The target is a GNAT family N-acetyltransferase from Coprobacillaceae.

Target sequence: MEVREICLAHVKEISQLFNEIFSREPWNDEWNEEDLSIYMHDLVGNRLSLSIGLYDGDQLIGIALGRIKHWYNGREFWIDEFGIMTDEQSKGLGSQFMDLVVDYTKKRGIDRIMLITEREFPAYYFYQKNGFKEQSSQVVFMKQY

Starting minibinder sequence: DRLVRLAERAFAILRYLGEQGYLPFMAARGYRRFYDAYRRYRAGEIGEDDPDFSPEKVRSVLAFAAEQLAAYEQ

This is the structural model for those sequences.
Amino acid sequence: MEVREICLAHVKEISQLFNEIFSREPWNDEWNEEDLSIYMHDLVGNRLSLSIGLYDGDQLIGIALGRIKHWYNGREFWIDEFGIMTDEQSKGLGSQFMDLVVDYTKKRGIDRIMLITEREFPAYYFYQKNGFKEQSSQVVFMKQY
Amino acid sequence: DRLVRLAERAFAILRYLGEQGYLPFMAARGYRRFYDAYRRYRAGEIGEDDPDFSPEKVRSVLAFAAEQLAAYEQ
């Protein structure tokens, strides 16, 4: 298992994997093809994009898609999408992928990973297990039009 | 309530798997929709005829959770 940086040339492969991870039963969260293309192009291939693929040989089996923020006290990798194909499971594969992402981003001069999740989702416990600290003094505000 | 207990069993399994570092689960829209339906069902705002919390949907989510647990324990 290894990680590689991926780019716009891989966008079809990334989009296919995204659907396989997030649209299957029981979730059935299918994206309109045009909308998914727009979203993937929002995330991948932009000036600040950082897109990391988990590979088993030549097969893309996981993605970490995000953006780099050059903040005053460090460089931050803001993850927008993180997932692995469940059919490729071994115990701890999610933690293994996160460790590889950390190693890759350290070599790139990044100081920390940032993300937003919900306390009531399983991923919350995954991130706690993997050394993330909840920034409980920070909140997300939304103004709905 | 039987549907509530089945859904809560599924949530407990998925939480446990997360605590073990298994499946970094980012199926945000589908899971959010089901979790929101669970909360609304508990509040009496929807019934089991709602497709997001029907007996079929709840069983499907629990079956997925059980499948992941079995894979993890192998």
């Amino acid at each position: 298992m290894e990680v590689r940086e991926i780019c716009l040339a891989h966008v079809k492969e990334i989009s296919q994997l995204f659907n396989e991870i997030f649209s299957r039963e029981p979730w059935n969260d299918e994206w309109n093809e045009e909308d998914l293309s727009i979203y993937m192009h929002d995330l991948v291939g932009n000036r600040l994009s950082l897109s990391i693929g988990l590979y088993d040989g030549d097969q893309l089996i996981g993605i970490a898609l995000g953006r780099i923020k050059h903040w005053y006290n460090g460089r931050e990798f803001w993850i927008d999408e993180f997932g692995i194909m469940t059919d490729e499971q071994s115990k701890g594969l999610g933690s293994q992928f996160m460790d590889l992402v950390v190693d890759y981003t350290k070599k790139r001069g990044i100081d920390r990973i940032m993300l937003i999740t919900e306390r009531e989702f399983p991923a919350y416990y995954f991130y706690q297990k993997n050394g993330f600290k909840e920034q409980s003094s920070q909140v997300v505000f939304m103004k709905q039009y | 309530d039987r549907l509530v207990r089945l859904a809560e069993r599924a949530f407990a399994i998925l939480r446990y798997l997360g605590e073990q570092g298994y499946l970094p689960f980012m199926a945000a829209r589908g899971y959010r929709r089901f979790y929101d339906a669970y909360r609304r069902y508990r509040a009496g705002e929807i019934g089991e005829d709602d497709p997001d919390f029907s007996p079929e949907k709840v069983r499907s989510v629990l079956a997925f959770a059980a499948e992941q647990l079995a894979a993890y324990e192998q």

All structures here are computational predictions, and each outcome is calculated from the modelled interface rather than measured.

What happens with Leu14Ile, in the binder's first helix? Predicted affinity falls, and the starting design remains the baseline. Either side chain rests against target Pro122, and binder Lys57 even gains a hydrogen bond to the backbone of target Trp27, so the contacts do not explain the drop. One possibility is that isoleucine, which branches close to the backbone, suits the helix less well than leucine.

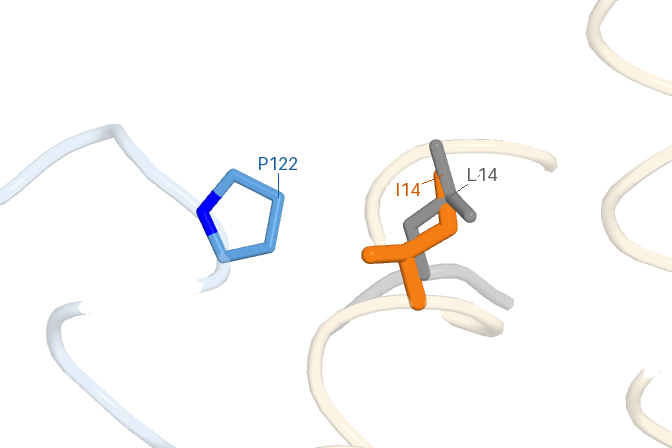
Leu14Ile beside target Pro122, with the old side chain in gray, the new one in orange and the target in blue. Each close-up shows one of several predicted models, with close polar atoms joined by dashes; a bond that most other predictions lack is treated as absent in the text.

How does the binder fare with Pro24Lys, in the loop after its first helix, and Glu73Leu, in its third helix? Computed binding goes down, so neither edit is kept. Neither original residue has a consistent partner on the target. Lys24 now reaches target Asp87 and hydrogen-bonds to its backbone, while Leu73 grazes target Lys91. Losing proline's hold on the loop's shape may cost more than these contacts return, although the edits are not tested separately.

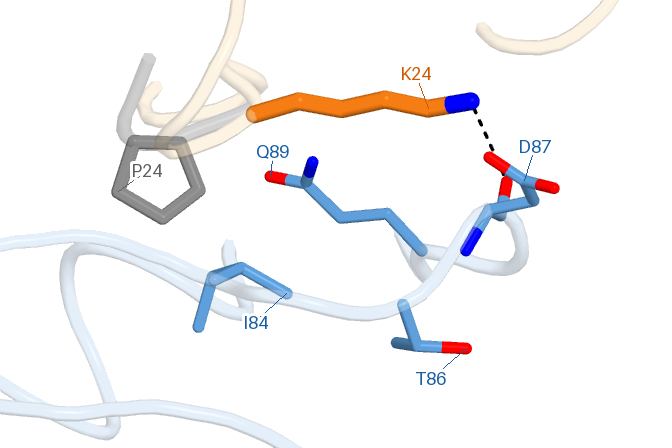
Pro24Lys near target Ile84, Thr86, Asp87 and Gln89, with the old binder laid onto the new pose.

What about Arg15Lys in the first helix, together with Tyr22Met in the loop? Predicted affinity is about the same, and the baseline stands. Binder position 15 still lies against target Tyr125, and position 22 against target Gln89. Lysine retains a long, positively charged side chain and methionine offers a sizeable nonpolar surface, which may be enough to stand in for the originals.

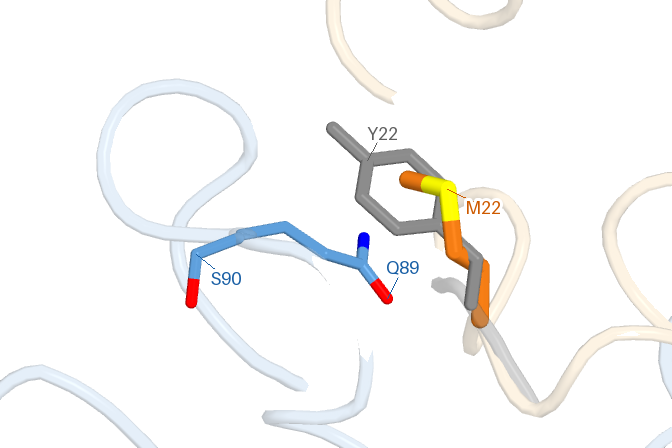
Tyr22Met with target Gln89 and Ser90.

Does it matter if the second helix takes Arg39His and the third takes Tyr72Glu? Computed binding hardly moves, and the edits are set aside. Binder position 39 has no lasting target contact in either form, and Glu72 only brushes target Lys91, against which the tyrosine packs. Meanwhile binder Leu23 meets target Gly83, and binder Pro24 and Met26 meet target Pro122. The gains and the loss may offset each other.

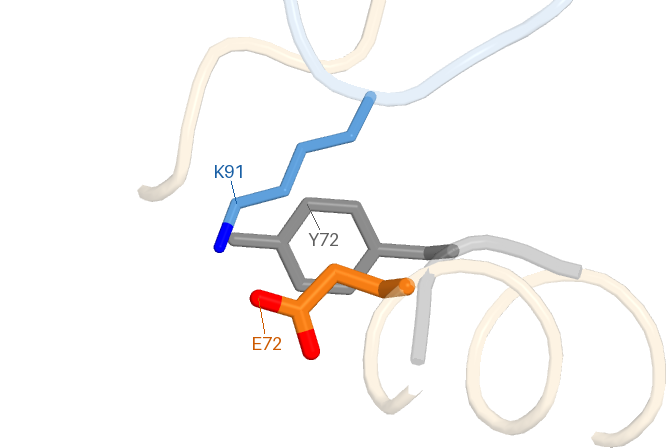
Tyr72Glu beside target Lys91.

What follows from Glu19Gln in the first helix and Tyr35Phe in the second? Predicted affinity stays roughly level, leaving the baseline unchanged. Gln19 keeps the contact with target Tyr125. Without a hydroxyl, Phe35 cannot hydrogen-bond to target Glu120, but its ring lies against that residue and target Phe121. Elsewhere, binder Ala27 leaves target Trp27, while binder Lys57 bonds to that tryptophan's backbone and binder Arg39 forms a salt bridge with target Glu118, perhaps in compensation.

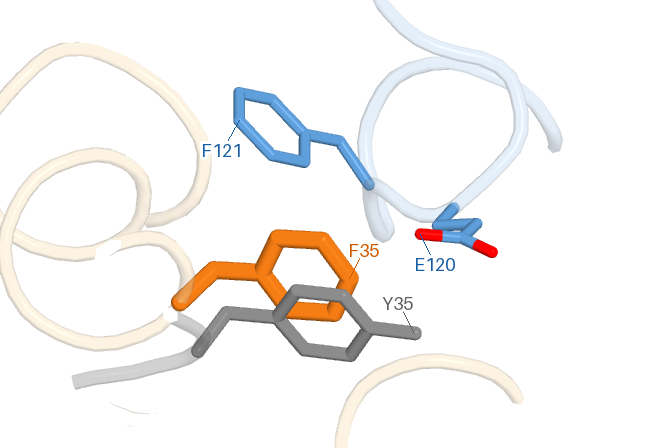
Tyr35Phe with target Glu120 and Phe121.

What do Gly18Ala in the first helix and Tyr72Asp in the third do? Computed binding goes up, and this pair becomes part of the baseline. Where glycine only skims the target, the methyl of Ala18 sits against target Pro122 and Phe126. Asp72 stays in contact with target Lys91. Binder Glu19 loses its packing against target Tyr125, but backbone-to-backbone hydrogen bonds appear from binder Gln20 to target Gly92 and from binder Gly21 to target Gly94 and Ser95. Alanine plausibly fills a small hydrophobic gap and steadies the helix, though this step cannot assign the credit to either edit.

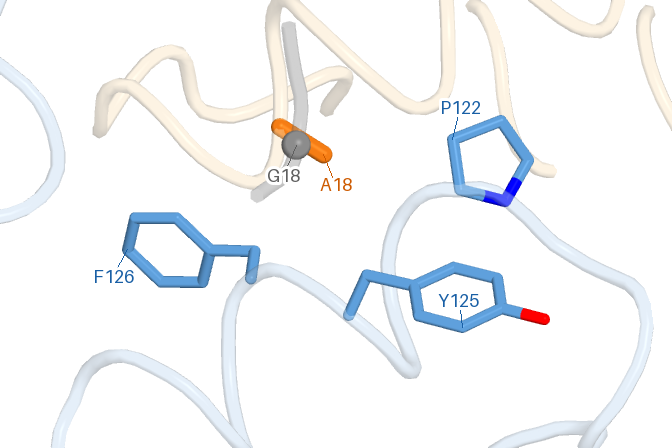
Gly18Ala with target Pro122, Tyr125 and Phe126.

How does this baseline respond to Leu14Val in the first helix and Tyr35Arg in the second? Its predicted affinity falls, and both edits are dropped. Val14 still touches target Pro122. Arg35 stays beside target Glu120 but forms no salt bridge, and it gives up the tyrosine's hydrogen bond there and its contact with target Phe121. Binder Arg29 also parts from target Trp31. The missing ring could be responsible, as could another beta-branched residue at position 14.

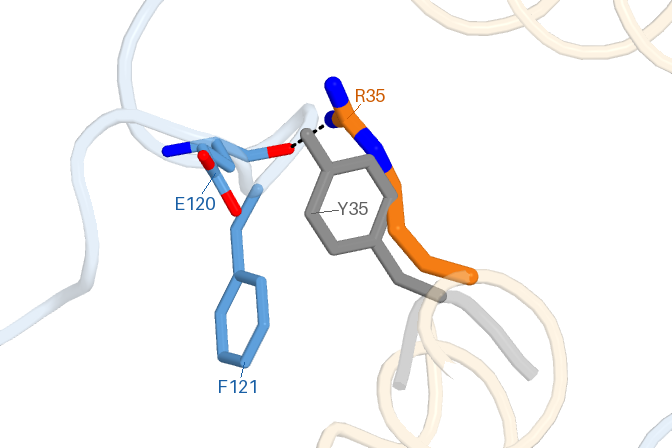
Tyr35Arg with target Glu120 and Phe121.

What if the loop carries Leu23Phe and Phe25Lys? Computed binding is essentially unchanged, so the baseline holds. Phe23 keeps contact with target Phe82, Gly83 and Phe126, and trades target Ile84 for Ala123 and Tyr127. Lys25 loses much of the old ring's packing and makes a salt bridge with target Asp87, but also sits near the like charge of target Arg24. With binder Gln20 losing its backbone bond and other packing appearing nearby, the changes seem to cancel.

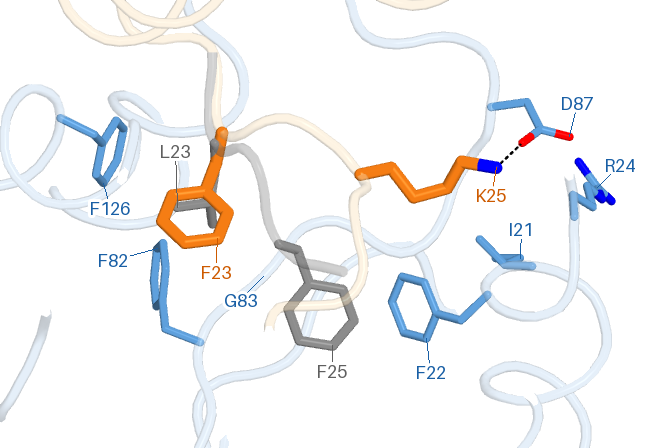
Leu23Phe and Phe25Lys among target Ile21, Phe22, Arg24, Phe82, Gly83, Asp87 and Phe126.

Where do Ala18Met in the first helix and Arg32Lys in the second lead? Predicted affinity falls, and neither is carried forward. Met18 touches target Pro122 and Phe126 as alanine does, and Lys32 preserves the salt bridge to target Glu118 and the packing against target Phe121. The visible loss is the hydrogen bond from binder Tyr22 to the backbone of target Lys91. The longer methionine may nudge the neighbouring loop, but a cost from lysine cannot be excluded.

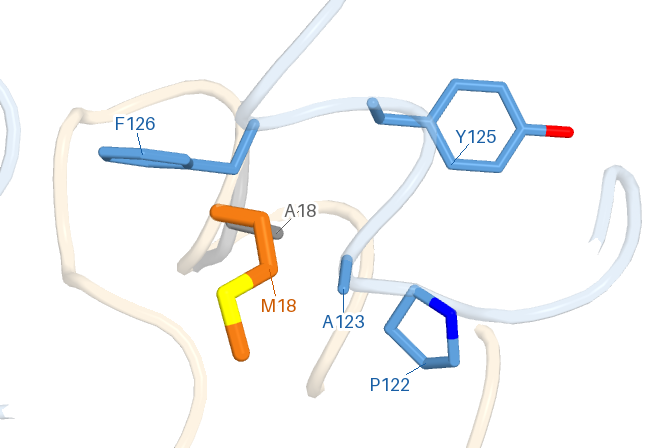
Ala18Met with target Pro122, Ala123, Tyr125 and Phe126.

What is the effect of Leu23Ala alone, in the loop? Predicted affinity rises, and the edit joins the baseline. Ala23 no longer reaches target Gly83 or Phe126, but retains contact with target Phe82 and Ile84, and its backbone still bonds to target Gln89. Other binder residues gain: Ala18 meets target Tyr125, Pro24 meets target Phe82, and Phe25 meets target Thr86, although binder Arg33 loses a salt bridge to target Asp29. The smaller side chain may let the loop settle better. Size is probably not the whole story, since phenylalanine is tolerated here alongside Phe25Lys.

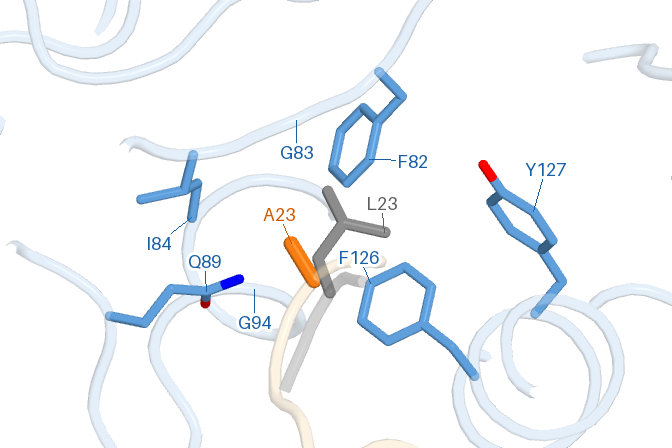
Leu23Ala among target Phe82, Gly83, Ile84, Gln89 and Phe126.

And Phe64Lys, in the third helix? Computed binding goes down, so phenylalanine stays. Its ring spans target Pro26, Trp27 and Thr86, whereas lysine keeps only Pro26. Binder Phe25 also loses touch with target Thr86. A flexible, charged chain seems a poor substitute for a broad ring on this largely nonpolar patch.

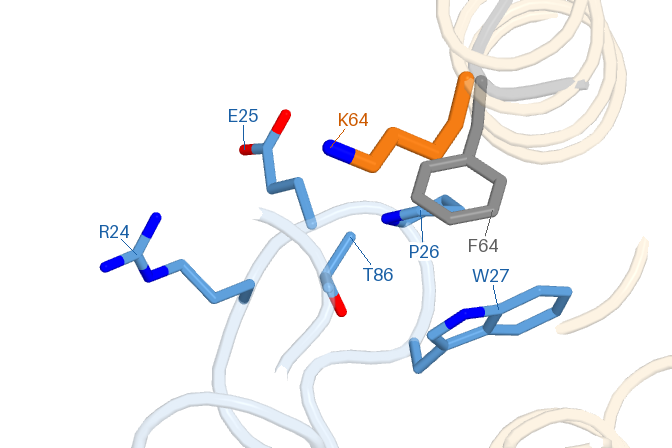
Phe64Lys with target Pro26, Trp27 and Thr86.

What comes of pairing Glu19Met in the first helix with Ala23Ser in the loop? The pair lowers predicted affinity and is discarded. Binder position 19 remains only loosely in touch with target Tyr125 and Lys129. Ser23 adds hydrogen bonds to target Gln89 and the backbone of target Ile84, but binder Ala18 leaves target Tyr125 and binder Phe25 leaves target Thr86. A hydroxyl must shed water to enter an interface, and the new bonds may not repay both that cost and the lost packing. Methionine's share is unknown.

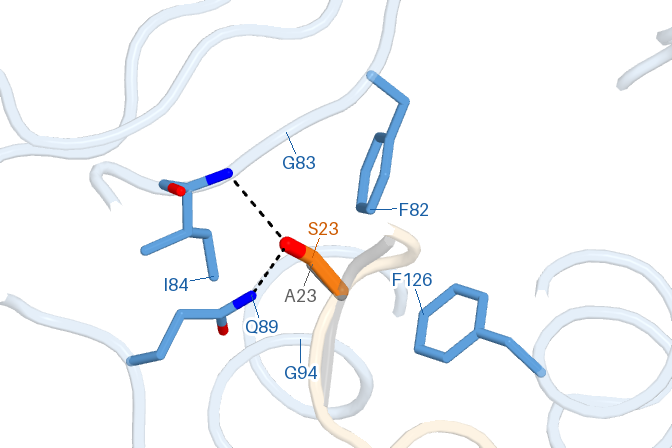
Ala23Ser among target Phe82, Gly83, Ile84 and Gln89.

How do Ala18Pro in the first helix and Phe64Val in the third compare with the baseline? Computed binding goes down sharply, and both are rejected. Pro18 touches target Pro122 as well as Tyr125 and Phe126, but proline lacks the backbone hydrogen that helical bonding uses and may distort the helix. Val64 reaches target Pro26 but not Trp27 or Thr86, and binder Phe25 separates from target Gln89. Either edit, or both, could account for the large drop.

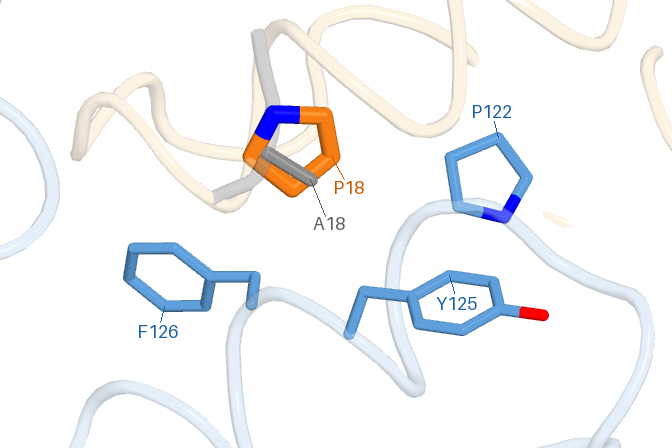
Ala18Pro with target Pro122, Tyr125 and Phe126.

What does adding a hydroxyl through Phe64Tyr do in the third helix? Predicted affinity falls, and the baseline keeps Phe64. Tyrosine holds on to target Pro26 and Trp27 but loses target Thr86. In the loop, binder Pro24 gains target Tyr127, while binder Phe25 loses target Thr86 and Gln89, and binder Met26 loses target Trp27. Every replacement tried at position 64 forfeits Thr86, suggesting that the fit depends on phenylalanine's particular shape and nonpolar edge.

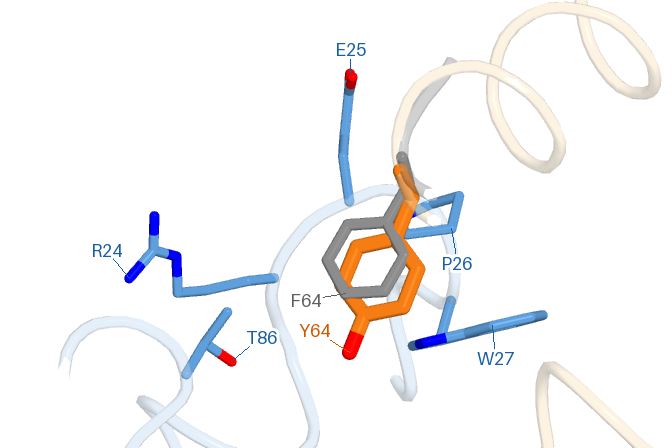
Phe64Tyr with target Pro26, Trp27 and Thr86.

What results from Gln20Arg at the end of the first helix and Met26Trp in the loop? Computed binding goes down, and the baseline is retained. Arg20 lacks glutamine's backbone hydrogen bond to target Gly92. Trp26 stays against target Trp27 and bonds to it through the binder backbone. However, binder Tyr22 loses its bond to target Lys91, binder Pro24 leaves target Phe82, and binder Phe25 exchanges target Thr86 for Ile21, Phe82 and Gly83. Together the edits appear to seat the loop less favorably.

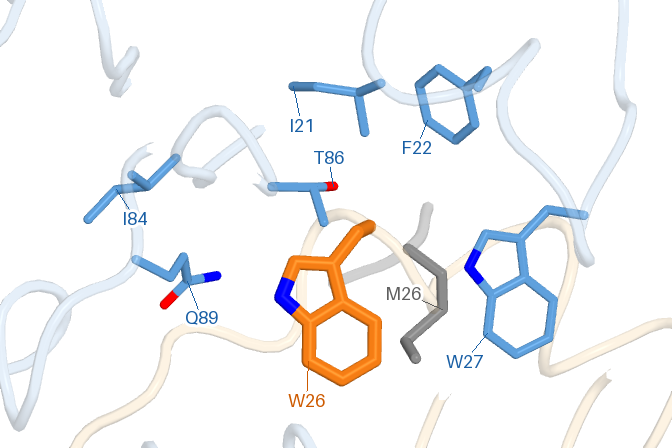
Met26Trp among target Ile21, Phe22, Trp27, Ile84, Thr86 and Gln89.

What happens when Ala18Trp in the first helix accompanies Gly21Gln in the loop? Predicted affinity falls steeply, and neither edit survives. In the baseline, Ala18 sits against target Tyr125 and Phe126, and Gly21 bonds backbone to backbone with target Gly94 and Ser95. The edited binder cannot be placed reliably, so there are no new contacts to interpret. Crowding is a reasonable guess, since both edits put much larger residues where the chains approach closely.

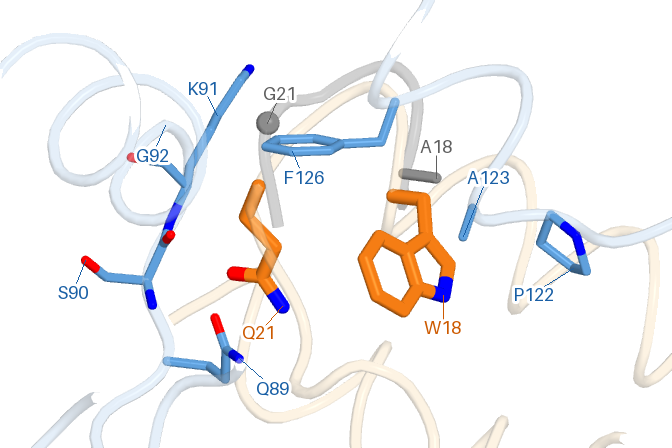
Gly21Gln and Ala18Trp with target Gln89, Ser90, Lys91, Gly92, Pro122, Ala123 and Phe126.

How do the adjacent loop edits Met26Asn and Ala27Ser fare? Computed binding goes up, and both enter the baseline. Asn26 maintains the contact with target Trp27. Ser27 stays against target Phe22 and adds packing and a hydrogen bond with target Asp29. Binder Asp72 gains a salt bridge to target Lys91, while binder Pro24 loses target Phe82 and binder Phe64 loses target Trp27. A small hydrogen-bond donor beside a carboxylate is an appealing explanation, but this step does not separate the serine from the asparagine.

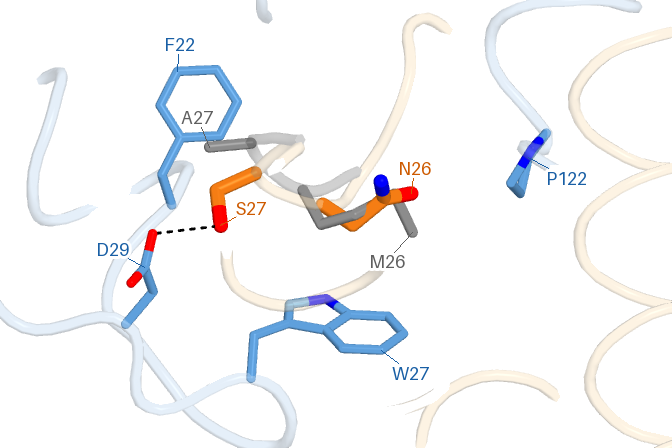
Ala27Ser and Met26Asn with target Phe22, Trp27, Asp29 and Pro122.

What about Ser27Leu in the loop, with Arg29Tyr in the second helix? There is a large fall in predicted affinity, and the pair is not adopted. Leu27 touches target Glu81 in place of target Phe22 and Asp29, losing the serine's hydrogen bond. Tyr29 still contacts target Asp29 and bonds to it through the binder backbone, but arginine's salt bridge is gone, along with its bond to the backbone of target Glu30. Removing both side-chain partners of target Asp29 probably contributes, as may the packing lost at binder Leu14, Ala18 and Phe25.

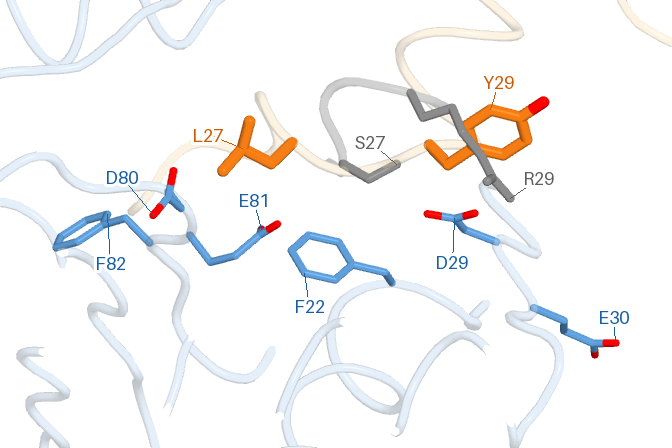
Ser27Leu and Arg29Tyr with target Phe22, Asp29, Glu30 and Glu81.

The best design overall carries Gly18Ala, Leu23Ala, Met26Asn, Ala27Ser and Tyr72Asp. Its computed binding is far above that of the start, and its interface is predicted with confidence.

Final sequence: DRLVRLAERAFAILRYLAEQGYAPFNSARGYRRFYDAYRRYRAGEIGEDDPDFSPEKVRSVLAFAAEQLAADEQ

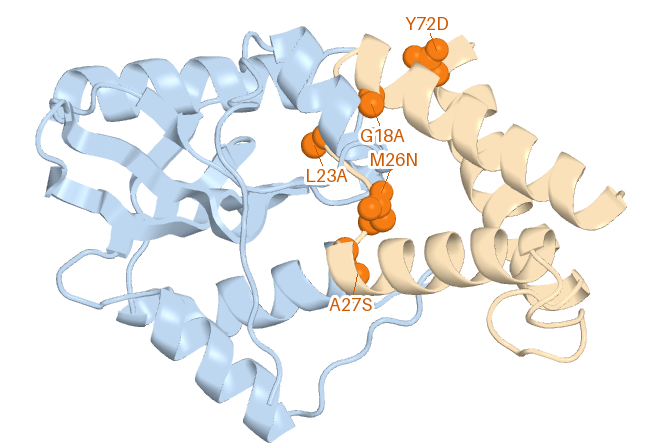
The whole final complex, with the target in pale blue, the binder in pale orange and the side chains that differ from the start as orange spheres.

Against this target, the predictions favor a binder whose first helix and following loop approach closely through small residues. Binder Ala18 fits against target Pro122, Tyr125 and Phe126, and binder Ala23 against target Phe82 and Ile84. Between them, the backbone of binder Gln20 and Gly21 bonds to target Gly92, Gly94 and Ser95. The rings of binder Tyr22, Pro24 and Phe25 supply the surrounding packing.

At the target's acidic residues, the predictions favor hydrogen-bond donors and positive charge: binder Ser27 and Arg29 for target Asp29, binder Arg32 for target Glu118, and binder Tyr35 for target Glu120, though there the ring may matter more than the hydroxyl. Binder Asp72 offers the opposite charge to target Lys91. Around target Pro26, Trp27 and Pro122, the modelled interface uses the largely nonpolar binder residues Leu14, Tyr31, Val61 and Phe64, of which Tyr31 and Val61 are untested.

The computed results argue against beta branching at binder position 14 and against replacing Phe64. With less certainty, because the edits come in pairs, they also warn against bulk or proline at 18, enlarging Gly21, replacing Pro24, and stripping target Asp29 of its polar partners. They favor keeping the whole loop well seated over adding a hydrogen bond at the expense of nearby packing.